Mutations in an antibody Fv against a Thermoprotei nucleotidyltransferase domain

The binder covers an acidic loop, the helix that follows it, and nearby parts of a second loop and a strand on a nucleotidyltransferase domain-containing protein from Thermoprotei. All structures and all effects on binding described here are computed predictions, not laboratory measurements.

Target: MARRVEGYGKAFEELTRELCASGLVEEAYLVGSRARGDWTTSSDFDLVVVIADDADPIDVATRVRLMRRESIPLDAVVLRRSELGDPVYAEMMRYAKRVC

Starting Fv: VH: EVQLVQSGAEVKKPGESLKISCKGSGYTFTYITIGWVRQMPGKGLEWMGIIILDESEARYSPSFQGQVTISADKSISTAYLQWSSLKASDTAMYYCARSNNGRTRYDFWGQGTLVTVSS VL: DIQMTQSPSSLSASVGDRVTITCRASQSIRSILNWYQQKPGKAPKLLIYASSNLQSGVPSRFSGSGSGTDFTLTISSLQPEDFATYYCQQNDNGLRTFGQGTKVEVK

The predicted pose of the binder on its target:
């Protein structure tokens, strides 16, 4: 259990490194319990990926899914920059930690 | 220099199969999407579909779903458009076009492949 | 499906004229709209992306505006090389949809 959870952290860092170097995204944020620090071993890595308004969220989401390694518990939301200003995301972003 | 080079013009009969190509060069081949666009004689542009080149994952316009196959060979930076059985109504110019880094705009276009299908 | 309607289908203009072409989407597409120019026998060329951004190498006499459902391409002072067909293209719903085109002809 503990070794698997440690492997998840490394796998998540590798995913974000690839994503941040890719040119696909403008910004990315860890959100949710792993950002707040109240996560458990069953908690997802909740990722918000911000893309240019002229980018395709479907294409980017497909590529993020395929970057996933070790079957880490990842929940990714891909948003165009203009969508990020919608108040519906305000609570999700409250404790966001920028990962790129 | 970014280039998309398409295969040459084709003259075919109804019922024949055909596979035309679009080869890219002059760019890093990461996160490239290739679109296919039909232009029938004297008509406008019609988007047929796209392929995420390094995934060989295609998405089609509803009007073209099941009518053509879009595929890729990323090892040679090439996308393909394919018909199993051509019809006279497939007579058109076919363009490929590139989007980069998840963008939707087509910033580079191939020269076009004229396909003529006549009995 | 999102339908794109361009107006007018064709127009006649003289060098020096201000030309305005409109594109209407059947539902809001925010600002996710591109404009292309096509000359006879040539591949299309990107002019404007995301409603108002001028593509590199495109003359500043071209401009784009609009959001939601109504979009405009403007040529401030038509030049001889601008006689062509112009297409809008929406990109909001995971599909790409071209308008039917607007032909700009010499008067």
């Amino acid at each position: 259990m503990a070794r698997r959870v440690e492997g998840y952290g490394k796998a998540f860092e590798e995913l974000t490194r690839e994503l941040c170097a890719s040119g696909l995204v403008e910004e990315a944020y860890l959100v949710g319990s792993r950002a707040r620090g109240d996560w458990t071993t069953s908690s997802d890595f909740d990722l918000v990926v911000v893309i240019a308004d002229d980018a395709d969220p479907i294409d980017v989401a497909t590529r993020v899914r395929l970057m996933r390694r070790e079957s880490i518990p990842l929940d990714a939301v891909v948003l165009r920059r203009s969508e990020l200003g919608d108040p519906v995301y305000a609570e999700m972003m409250r404790y966001a930690k920028r990962v790129c | 220099e970014v280039q998309l080079v398409q295969s040459g013009a084709e003259v075919k009969k109804p019922g024949e199969s055909l596979k035309i190509s679009c080869k890219g060069s002059g760019y890093t081949f990461t996160y490239i999407t290739i679109g296919w666009v039909r232009q029938m004689p004297g008509k406008g542009l019609e988007w047929m579909g796209i392929i995420i080149l390094d995934e060989s994952e295609a998405r089609y316009s509803p009007s073209f779903q099941g009518q053509v196959t879009i595929s890729a060979d990323k090892s040679i930076s090439t996308a393909y458009l394919q018909w199993s059985s051509l019809k006279a109504s497939d007579t058109a110019m076919y363009y490929c076009a590139r989007s980069n880094n998840g963008r939707t705009r087509y910033d580079f276009w191939g020269q076009g492949t004229l396909v003529t299908v006549s009995s | 499906d999102i339908q794109m309607t361009q107006s007018p289908s064709s127009l006649s203009a003289s060098v020096g004229d201000r030309v305005t072409i409109t594109c209407r989407a059947s539902q809001s597409i925010r600002s996710i709209l591109n404009w292309y120019q096509q000359k006879p026998g040539k591949a299309p060329k990107l002019l404007i992306y995301a409603s108002s951004n001028l593509q590199s190498g495109v003359p500043s006499r071209f401009s784009g505006s609009g959001s939601g459902t109504d979009f405009t391409l403007t040529i401030s002072s038509l030049q001889p090389e601008d006689f062509a067909t112009y297409y809008c293209q929406q990109n909001d719903n995971g599909l790409r949809t071209f308008g039917q085109g607007t032909k700009v002809e010499v008067k």

Numbering is sequential along each chain, rather than by an antibody scheme. Binder residues carry the prefix VH or VL, and unprefixed residues belong to the target. Each mutant is built from and compared with the working design, the best so far, which is initially the starting Fv.

The first mutant combines VH D54W and VH G102N. VH D54 forms a salt bridge with R63, and VH G102 in CDR-H3 shares a backbone hydrogen bond with D56. The mutant ranks worse. The asparagine keeps that bond and lies against L24 and D59, but the tryptophan only grazes R63. Although VH E55 takes over the salt bridge, VH I32 loses its backbone bond to R63, so a disturbed hold on this arginine may be the cost.

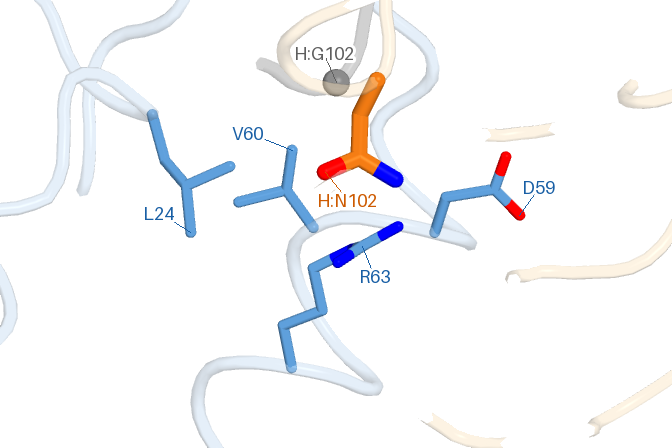
VH G102N with target L24, D59, V60 and R63; in the close-ups, old side chains are gray, new ones orange and target residues blue. In every panel, a dashed line is a polar contact in that particular model; the text follows the consensus of the predictions, so the two can differ.

VH R105Y and VL N91Y replace an arginine paired with D54 and an asparagine whose backbone bonds to R80. This pair ranks worse. VL Y91 reaches D56 and P57 instead of R80, and VH Y105 has little contact with D54. VL D92 also loses its salt bridge to R80, and the new contacts apparently do not repay these losses.

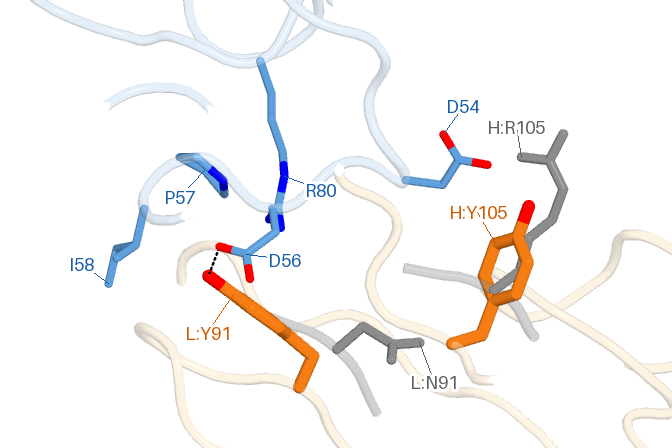
VL N91Y and VH R105Y with target D54, D56, P57, I58 and R80.

VH I52L alters a CDR-H2 residue resting on helix residues D59 and T62, while VH R103K alters one that lies along D54 and A55 and pairs with the D54 carboxylate. The mutant ranks better and becomes the working design. Leucine adds contact with R63, whereas lysine keeps the packing but loses the salt bridge. A closer fit to the helix is a plausible cause, though the two effects are not separated.

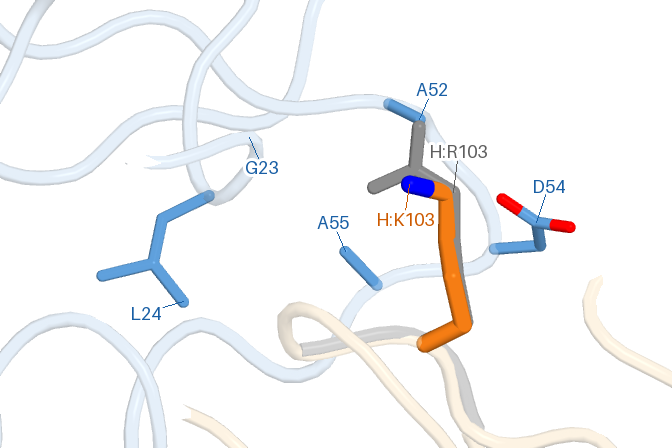
VH R103K with target G23, L24, A52, D54 and A55.

VH T33Q is paired with VL R30A. The threonine hydrogen-bonds to R63, and the arginine bridges to E83 while sitting near the like-charged R80. The result ranks far worse, and the complex cannot be modelled reliably. Glutamine may be too long for the space beside R63, but the removal of the E83 partner could also contribute.

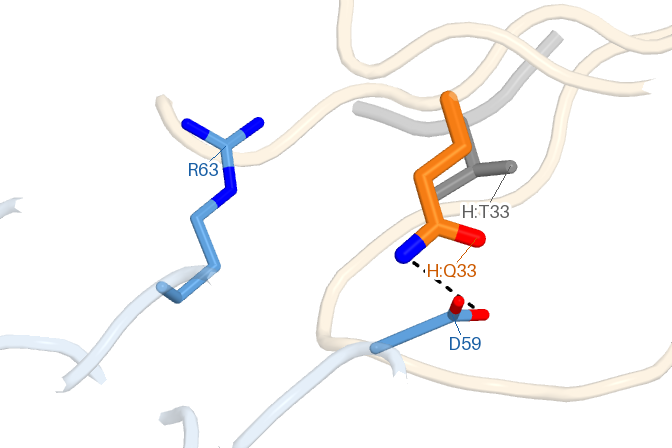
VH T33Q with target D59 and R63.

VH D54Q and VH G102R change the aspartate paired with R63 and the glycine bonded to D56. Together they rank worse. The glutamine finds no lasting contact, and the arginine touches L24 but loses the backbone bond. New salt bridges from VH E55 to R63 and VH K103 to D54 do not compensate, perhaps because a long side chain shifts CDR-H3 at this close approach.

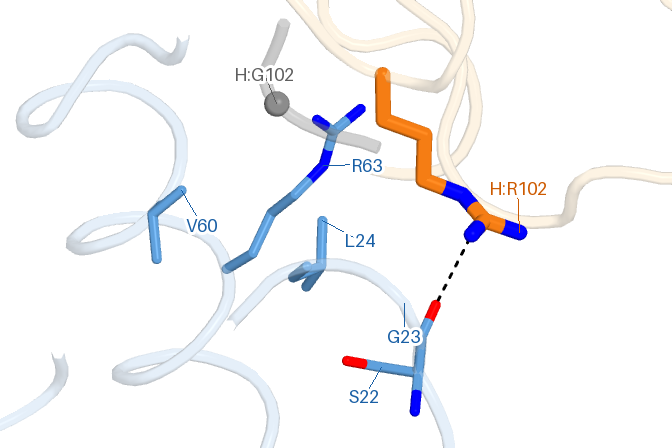
VH G102R with target S22, G23, L24, V60 and R63.

VH L52N comes with VH T104K. The leucine covers D59, T62 and R63, and the threonine bonds to the D54 backbone and rests on A55 and D56. This mutant ranks far worse, with no dependable placement on the target. Lysine suits the local charge but may be a poor replacement for a short hydrogen-bonding group, and asparagine offers the helix less nonpolar surface.

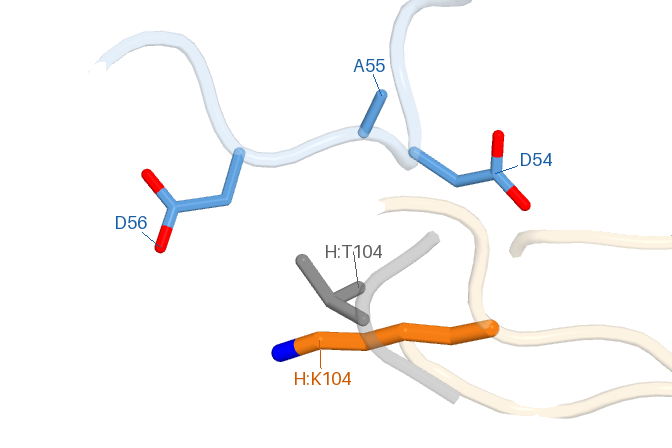
VH T104K with target D54, A55 and D56.

VH L52Y and VH D54E enlarge the same helix-facing leucine and the aspartate paired with R63. The ranking is worse. Tyrosine keeps the packing and bonds to D59, but the glutamate makes no stable contact. VH E55 and VH E57 gain salt bridges to R63 and R65, while VH R59 loses D56 and VL N91 loses R80. The larger residues may shift the Fv away from these existing partners.

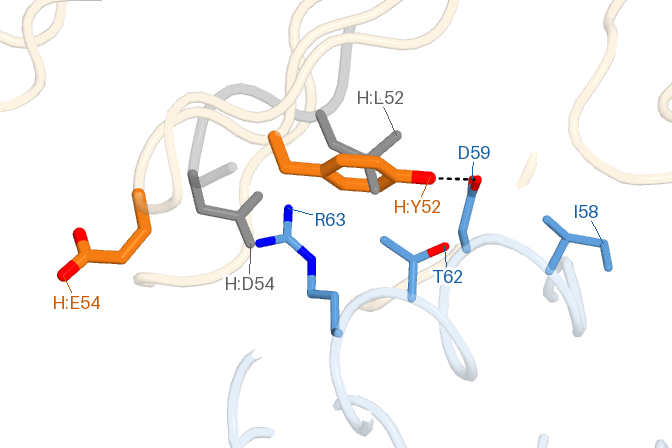
VH L52Y and VH D54E with target I58, D59, T62 and R63.

VH T33R and VL G94A replace the threonine bonded to R63 and a CDR-L3 glycine that brushes D56 and I58. The combination ranks far worse and yields no trustworthy model of the complex. Like the earlier glutamine, arginine may crowd the site, here adding positive charge beside R63. Loss of the glycine could also strain CDR-L3.

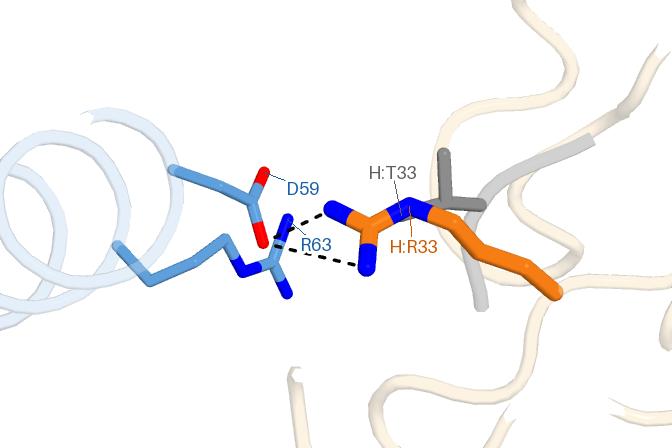
VH T33R with target D59 and R63.

VH K103R restores arginine where lysine lies on D54 and A55, and VL D92Y replaces an aspartate that holds R80 by a backbone bond and a salt bridge. This mutant ranks better, and both mutations enter the working design. The arginine pairs with D54, touches A52 and bonds to the G23 backbone, while the tyrosine keeps only the backbone bond to R80. VH E55 replaces VH D54 as the charge partner of R63, VL I32 reaches D53, and VL R30 leaves both R80 and E83. The guanidinium's wider bonding reach and reduced negative charge near an acidic surface could each help.

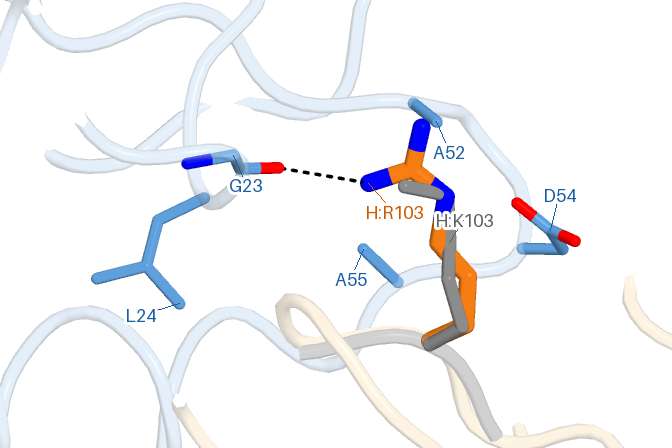
VH K103R with target G23, L24, A52, D54 and A55.

VH L52F and VH R103K change the leucine on the helix and the arginine spanning G23, A52, D54 and A55. They rank worse. Phenylalanine misses R63, which also loses its hydrogen bonds with VH I32 and VH T33, though it regains VH D54. Lysine retains only the packing on D54 and A55. Since an earlier mutant improved while acquiring this lysine, the ring is a reasonable suspect.

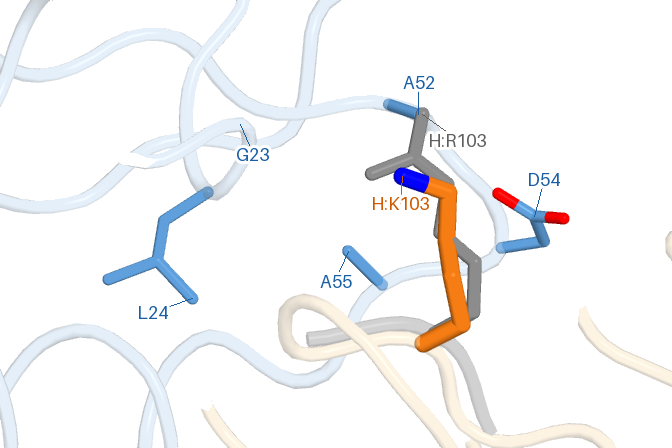
VH R103K with target G23, L24, A52, D54 and A55.

VH Y31S and VL I32L act on separate patches: the tyrosine covers S22, L24, R63 and M67, and the isoleucine touches D53 and R80. The mutant ranks worse. Serine bonds to the S22 backbone and still meets L24, but leaves R63 and M67, while leucine loses D53. Reduced packing is the likely explanation.

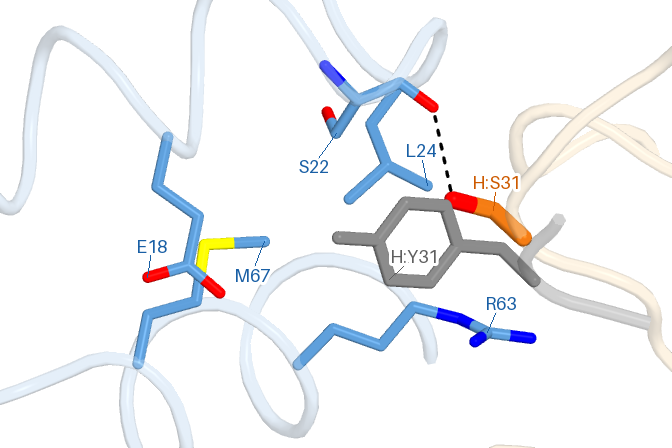
VH Y31S with target E18, S22, L24, R63 and M67.

VH R59K and VH G102N replace an arginine that bridges D56 and D59 and the glycine bonded to D56. The outcome ranks far worse, leaving the binding position uncertain. The same asparagine still allowed a modelled complex in the first mutant, so suspicion falls on lysine, which keeps the charge but may not span both carboxylates.

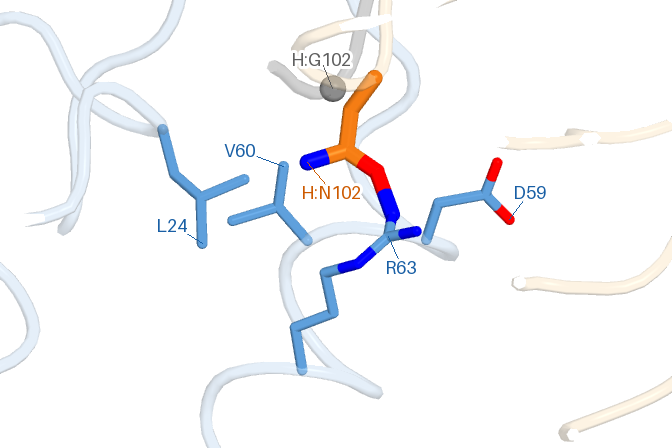
VH G102N with target L24, D59, V60 and R63.

VH Y31R and VL I32F revisit the tyrosine over S22, L24, R63 and M67 and the isoleucine against D53 and R80. This combination ranks worse. Phenylalanine adds contact with E83, but arginine gives up S22 and M67 and puts a like charge against R63, which loses its bond to VH I32. As with serine, poorer coverage of the tyrosine's patch may be responsible.

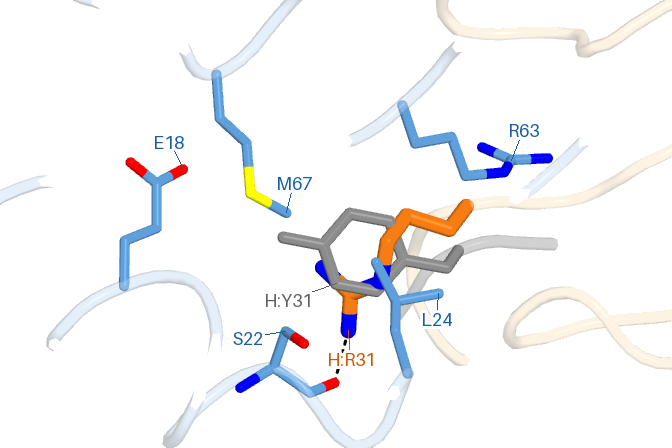
VH Y31R with target E18, S22, L24, R63 and M67.

VH G102D is combined with VL A50L, changing the glycine bonded to D56 and a CDR-L2 alanine at the edge of D54. The mutant ranks far worse, and no convincing bound arrangement emerges. Both mutations add bulk near the acidic loop, and the aspartate may also be repelled by it.

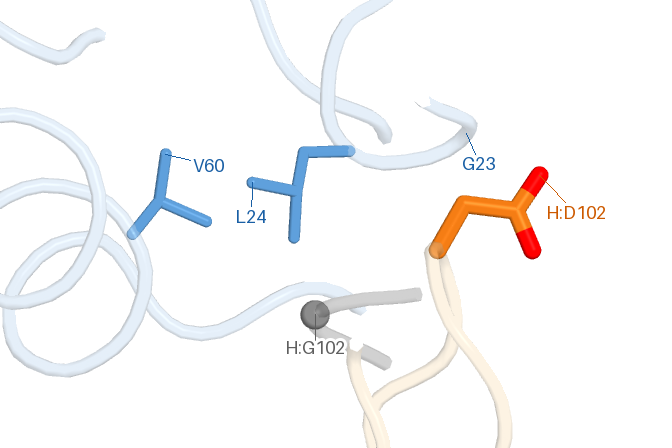
VH G102D, with the mutant laid onto the earlier design's pose, beside target G23, L24 and V60.

VH L52H and VH T104N replace the leucine on D59, T62 and R63 and the threonine bonded to the D54 backbone. The pair ranks far worse. Histidine bonds to R63 but loses T62, and asparagine keeps the main-chain bond to D54 without the side-chain one. R63 regains VH D54 but loses VH T33 and VH E55. These changes may contribute, but do not fully explain so large a drop.

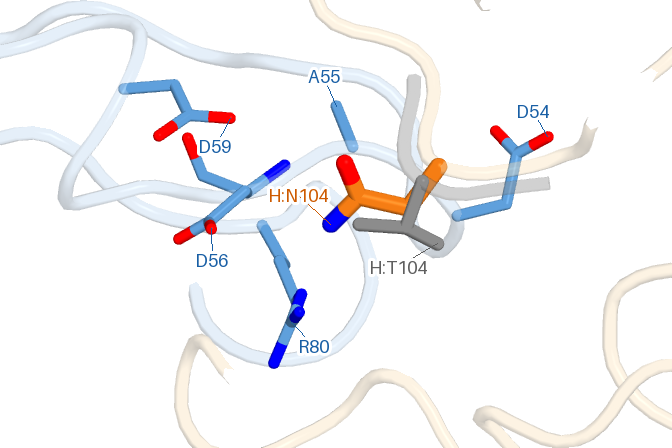
VH T104N with target D54, A55, D56, D59 and R80.

The best design overall is the one produced by VH K103R and VL D92Y. With that arginine restored, it differs from the start only by VH I52L and VL D92Y. It ranks far better than the starting Fv, and its predicted interface is moderately confident.

Final Fv: VH: EVQLVQSGAEVKKPGESLKISCKGSGYTFTYITIGWVRQMPGKGLEWMGIILLDESEARYSPSFQGQVTISADKSISTAYLQWSSLKASDTAMYYCARSNNGRTRYDFWGQGTLVTVSS VL: DIQMTQSPSSLSASVGDRVTITCRASQSIRSILNWYQQKPGKAPKLLIYASSNLQSGVPSRFSGSGSGTDFTLTISSLQPEDFATYYCQQNYNGLRTFGQGTKVEVK

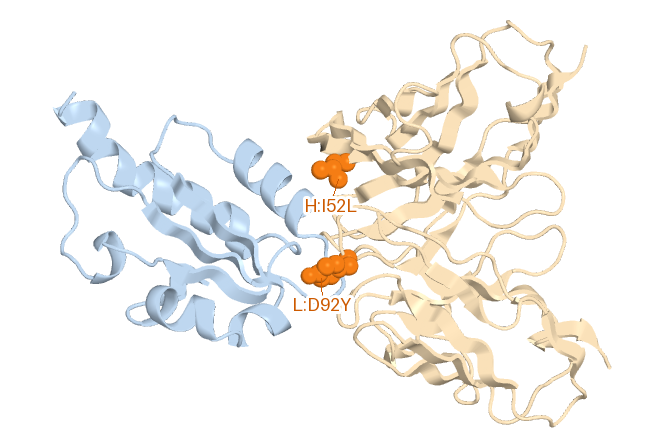
The whole final complex, with the target pale blue, the binder pale orange and side chains that differ from the start as orange spheres.

Because every mutant carries two mutations, preferences at single positions remain inferences. Along the acidic stretch from D54 to D59, the predictions favor arginines at VH 59, VH 103, VH 105 and VL 96, with glycine at VH 102 and threonine at VH 104 bonding to the target backbone. Around R63 they favor a broad aromatic at VH 31, a small hydroxyl side chain at VH 33, leucine at VH 52 and a nearby carboxylate. R80 is held by the backbone of VL N91 and VL Y92 and by packing from VL I32, with no apparent need for a salt bridge. The predictions disfavor long side chains at VH 33, side chains added at VH 102, polar or aromatic replacements for VH L52, and lysine in place of VH R59.